The target was antibiotic biosynthesis monooxygenase from Deinococcus.

Target sequence: MHPKHIHYLEGRGEQAEGLLLAFLQRLGSEPGLLGAYLLAAPTQPDVWLLESHWEGEVPVLDIPQGYQHWSFEVRAALGEGGQAT

Starting nanobody, numbered sequentially along its chain: QVQLAETGGGLVQPGGARTLSCAASESLSSIFYMGWYRQAPGKPRELVAEIGNAGRTYYGDSLKGRFTISRDNAANTVNLQMNNLAPEDTALYYCNALKVDIDDEDDYWGQGTQVTVSS

All structures and binding outcomes described here were predicted by a model, and none was measured.

The first candidate carried Phe32Tyr in CDR1, where the phenylalanine lay against target Leu19, Asp62, Ile63 and Pro64. It ranked better and became the incumbent. Tyrosine left Leu19 but kept the other contacts and hydrogen-bonded to the Asp62 backbone, probably the source of the gain. Binder Tyr58 also met target Arg26.

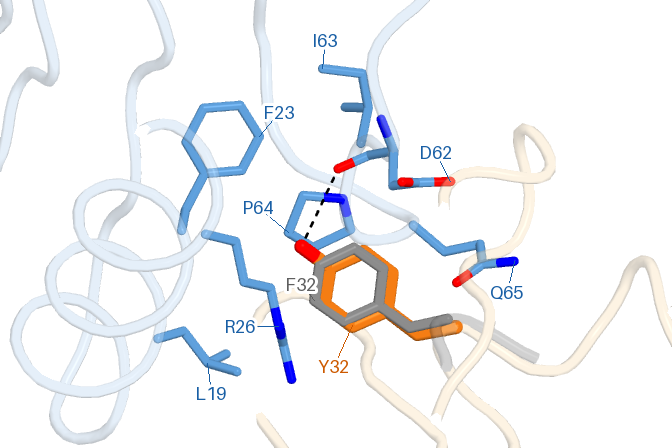
Phe32Tyr is shown with the old side chain gray, the new one orange, and target residues including Leu19, Asp62 and Pro64 blue. Only one of the repeated predictions is pictured each time, with dashes for its possible hydrogen bonds; the text follows the consensus of the predictions, so the two can differ.

Tyr58Arg replaced that CDR2 ring resting on target Arg26. The ranking was about the same, and the incumbent stayed. The swap brought like charges close together, apparently at little cost.

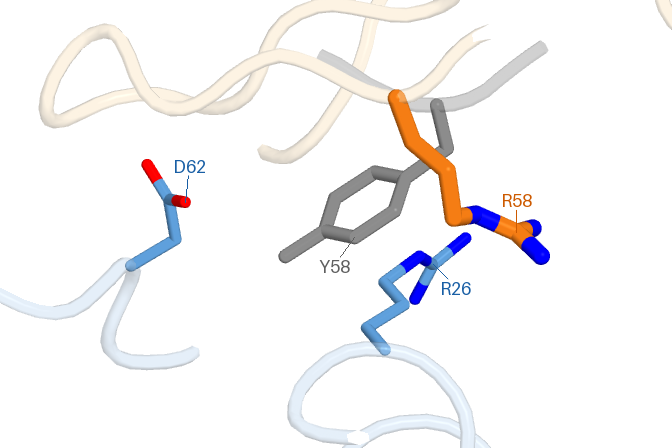
Tyr58Arg appears with target Arg26 and Asp62.

Next came Tyr33Trp + Leu98Glu. In CDR1, Tyr33 had touched target Arg26 and hydrogen-bonded to Asp62, while Leu98 in CDR3 only grazed target Leu19. This candidate ranked better and took over as incumbent. Tryptophan touched both of the tyrosine's partners without the hydrogen bond, and Glu98 formed a salt bridge with Arg26. A broader ring, a complementary charge or both could have helped.

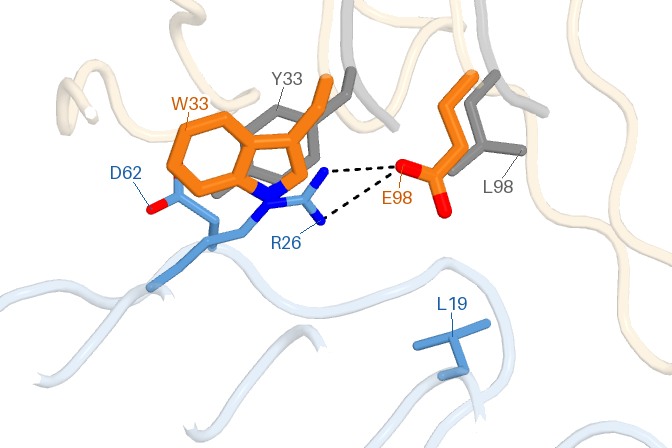
Tyr33Trp + Leu98Glu is drawn with target Leu19, Arg26 and Asp62.

Tyr32Leu + Arg56Thr altered two loops. Binder Tyr32 now touched target Leu19 as well as Asp62 through Pro64. In CDR2, Arg56 formed salt bridges with target Glu30 and Asp62, touched Leu61 and hydrogen-bonded to the Arg26 backbone. The pair ranked far worse. Leucine reached only Asp62 and Pro64, and threonine offered hydrogen bonds in place of the salt bridges. Either loss might explain the drop.

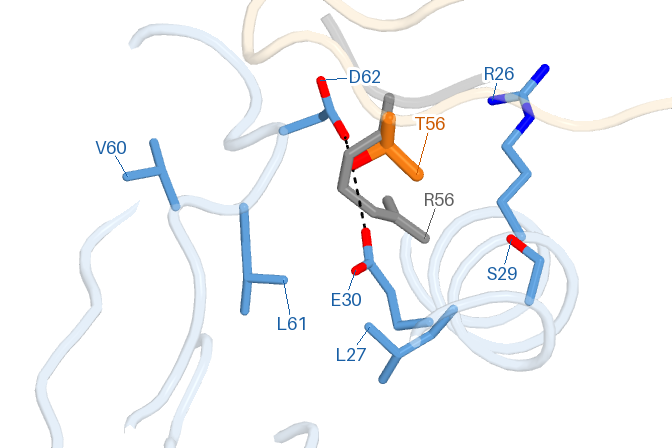
Arg56Thr is shown near target Arg26, Glu30 and Asp62.

Tyr32Arg changed only the ring lying against target Leu19, Ile63 and Pro64 and bonded to the Asp62 backbone. It ranked far worse, and the model could not place the binder reliably. A flexible, charged side chain probably suited this largely hydrophobic patch poorly.

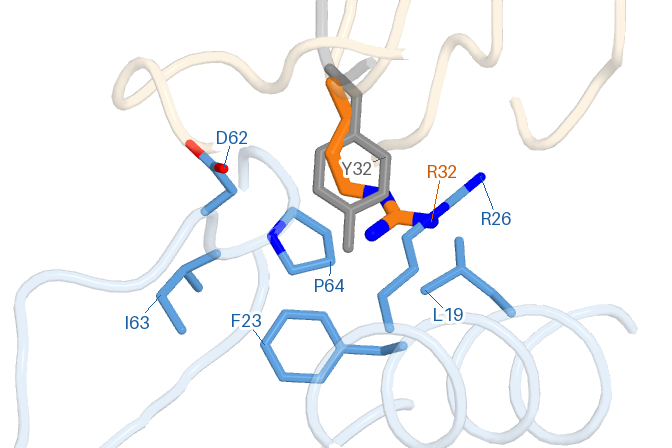
Tyr32Arg appears among target Leu19, Phe23, Ile63 and Pro64.

In Trp33Gln + Ala54Asn, the tryptophan had covered target Arg26 and Asp62, while the CDR2 alanine had touched target Val60 and bonded to Asp62 through its own backbone. The result was a far worse ranking. With no dependable pose, the effects of removing the ring and enlarging the alanine could not be told apart.

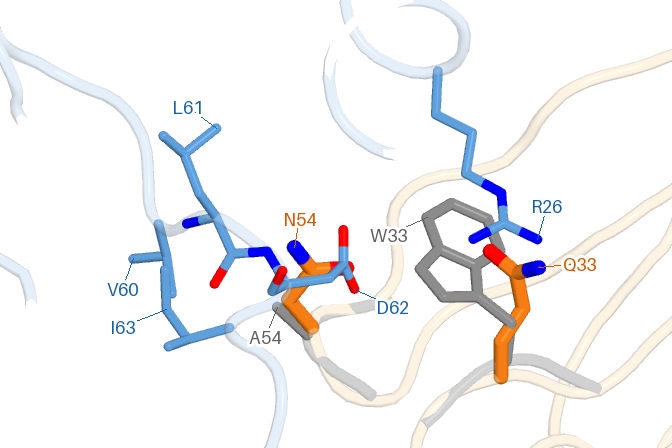
Trp33Gln + Ala54Asn is overlaid on the incumbent's pose beside target Arg26, Val60 and Asp62.

Gly52Leu added a side chain where CDR2 just brushed target Asp62. It ranked far worse. The binding position became uncertain, but one plausible reading was that leucine crowded the loop wrapped around that aspartate.

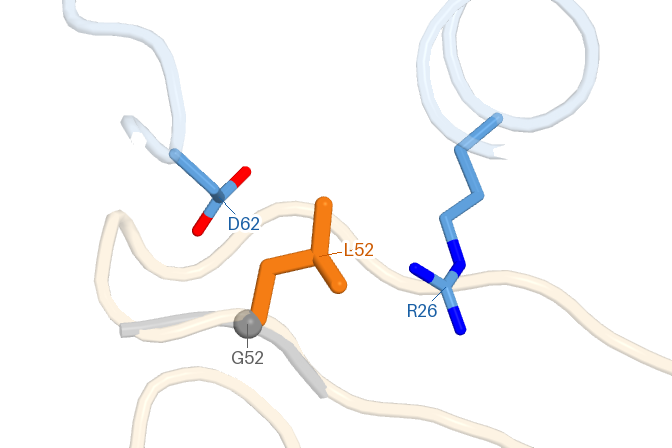
Gly52Leu is laid onto the incumbent's pose with target Arg26 and Asp62.

Tyr32Ser + Gly55Arg replaced the ring on the target's hydrophobic patch and a CDR2 glycine whose backbone bonded to target Asp62. Together the swaps ranked far worse, leaving no trustworthy complex. Lost ring contacts or a distorted loop could have been responsible.

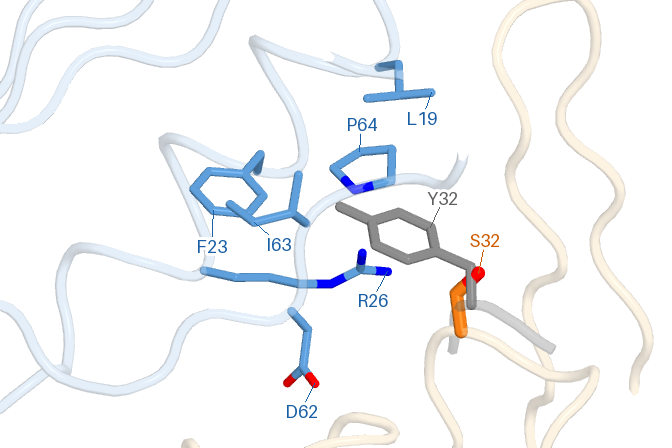
Tyr32Ser is drawn with target Leu19, Asp62, Ile63 and Pro64.

Arg56Lys kept the positive charge of the residue linking target Glu30, Asp62 and the Arg26 backbone. This candidate ranked worse. Of those partners, lysine retained only Glu30, and new hydrogen bonds elsewhere did not compensate. Arginine's broad guanidinium group seemed better able to engage several groups at once.

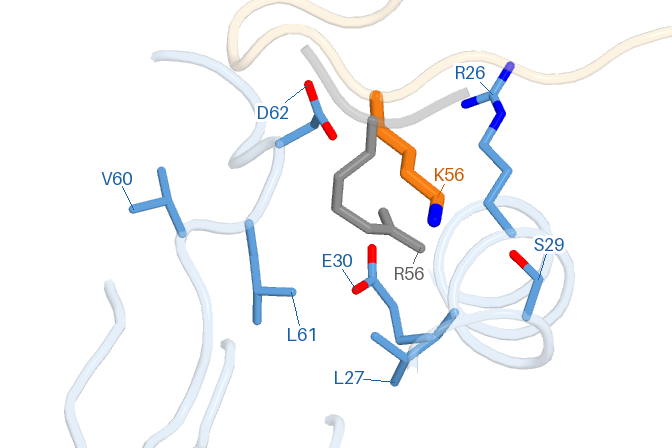
Arg56Lys appears beside target Arg26, Glu30 and Asp62.

Glu105Tyr changed a CDR3 residue that leaned on target Leu19 and bonded through its backbone to target Gln15. It ranked about level with the incumbent and was not kept. Tyrosine touched both residues without the hydrogen bond, perhaps an even trade.

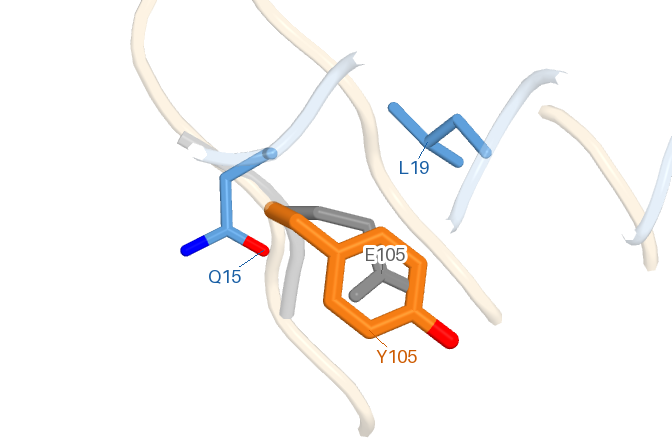
Glu105Tyr is shown with target Gln15 and Leu19.

Trp33Tyr restored the original ring against target Arg26 and Asp62 while retaining binder Glu98. The reversion ranked worse. Tyrosine regained its hydrogen bond to Asp62, but binder Arg56 lost its Asp62 salt bridge and its bond to the Arg26 backbone. This isolated a benefit of tryptophan, whose larger ring may have supported the neighboring contacts.

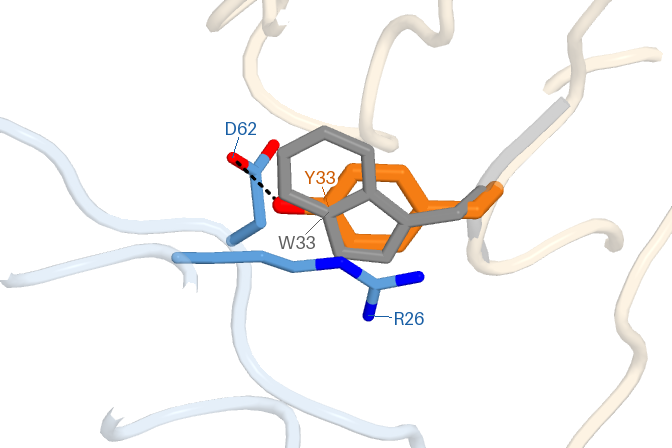
Trp33Tyr is drawn beside target Arg26 and Asp62.

Gly52Asp put an acid at the CDR2 position that lightly touched target Asp62. A far worse ranking followed, with no reliable placement. Charge repulsion was possible, but since neutral leucine had also fared badly, lack of room was the simpler inference.

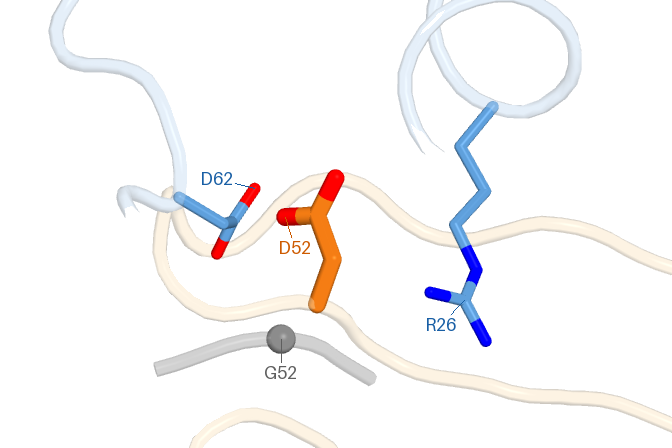
Gly52Asp is overlaid on the incumbent's pose near target Arg26 and Asp62.

Tyr58Asp + Ile102Val replaced a ring that touched target Arg26 and hydrogen-bonded to Gln25, along with a CDR3 residue that skimmed target Gln65 and Gly66. The candidate ranked far worse, and its pose was too uncertain for contacts to explain why. Arginine had been tolerated at position 58 in an earlier incumbent, so loss of the ring could not simply be blamed.

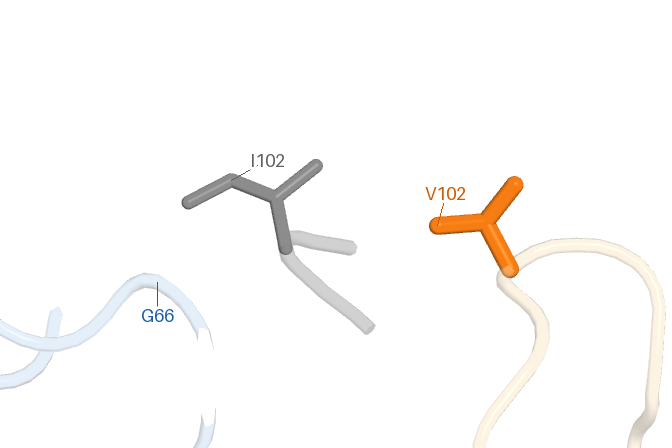
Ile102Val is laid onto the incumbent's pose beside target Gly66.

Trp33Lys + Arg56Phe changed both the ring over target Arg26 and Asp62 and the arginine paired with target Glu30 and Asp62. It ranked far worse. No convincing arrangement emerged, though lysine might have repelled Arg26, and phenylalanine could not have supplied salt bridges.

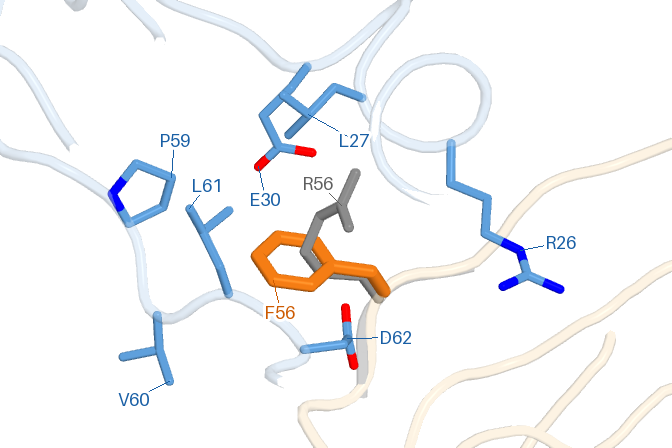
Arg56Phe is superimposed on the incumbent's pose with target Arg26, Glu30 and Asp62.

In Ala54Ser + Val100Ala, the alanine had contacted target Val60 and Asp62, and the CDR3 valine had sat against target Leu19 and Pro64. This pair ranked far worse. Serine added a hydrogen bond to Asp62 and Ala100 a backbone bond to target Gln65, but their contacts with Val60 and Leu19 disappeared. Binder Asn53 and Gly55 also lost hydrogen bonds. The new polar contacts apparently could not offset thinner packing and a disturbed CDR2, although neither swap was tested alone.

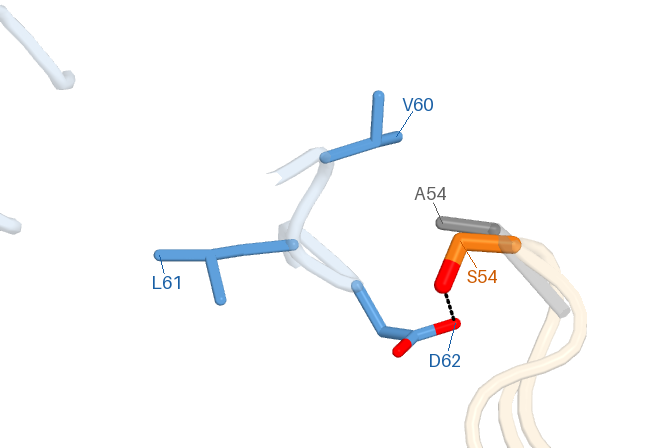
Ala54Ser appears with target Val60, Leu61 and Asp62.

Glu105Ala shortened the CDR3 residue next to target Gln15 and Leu19. The ranking was essentially unchanged, and the incumbent remained. Alanine preserved both the backbone hydrogen bond and the Leu19 contact, suggesting that the glutamate's charge mattered little.

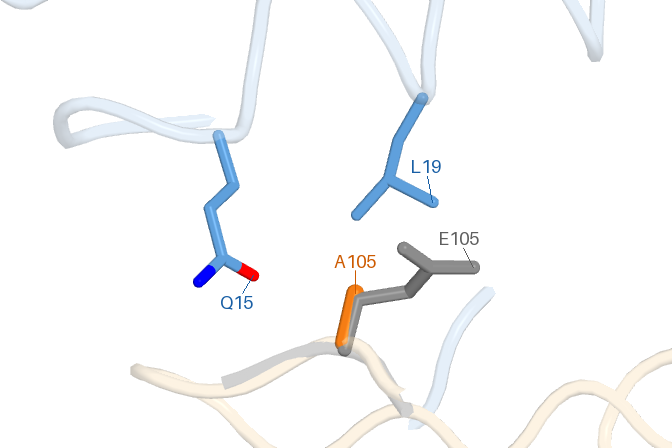
Glu105Ala is shown beside target Gln15 and Leu19.

The best design overall carried Phe32Tyr + Tyr33Trp + Leu98Glu. It ranked far better than the starting nanobody, and its interface was predicted with moderate confidence.

Final sequence: QVQLAETGGGLVQPGGARTLSCAASESLSSIYWMGWYRQAPGKPRELVAEIGNAGRTYYGDSLKGRFTISRDNAANTVNLQMNNLAPEDTALYYCNAEKVDIDDEDDYWGQGTQVTVSS

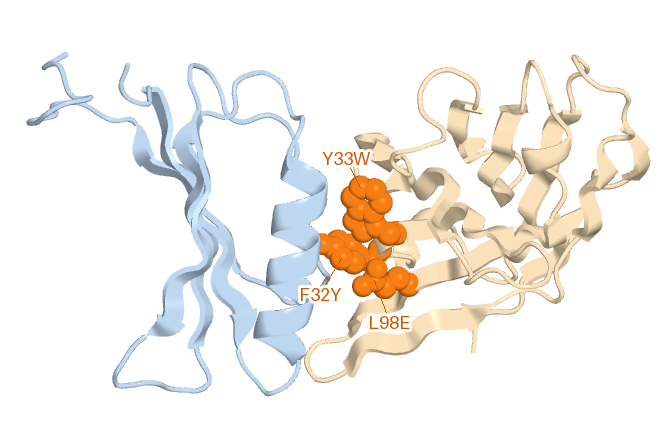
The final complex shows the target in pale blue, the binder in pale orange and the changed side chains as orange spheres.

The predictions favored a binder built around target Asp62, Arg26 and the hydrophobic patch of Leu19, Ile63 and Pro64. In CDR1 they preferred aromatic side chains, with Tyr32 covering the patch and reaching the Asp62 backbone, and Trp33 lying over Arg26 and Asp62. In CDR2 they favored glycine at 52, backbone hydrogen bonds to Asp62 from positions 53 to 55, and Arg56 spanning target Glu30 and Asp62. Binder Glu50 and Glu98 paired with Arg26, and binder Val100 added hydrophobic contact, though their separate contributions were not established. Position 105 accepted both large and small replacements. The changes to avoid, by these predictions, were removing either CDR1 ring, adding bulk at 52, replacing Arg56 even with lysine, and making 54 polar while shrinking 100.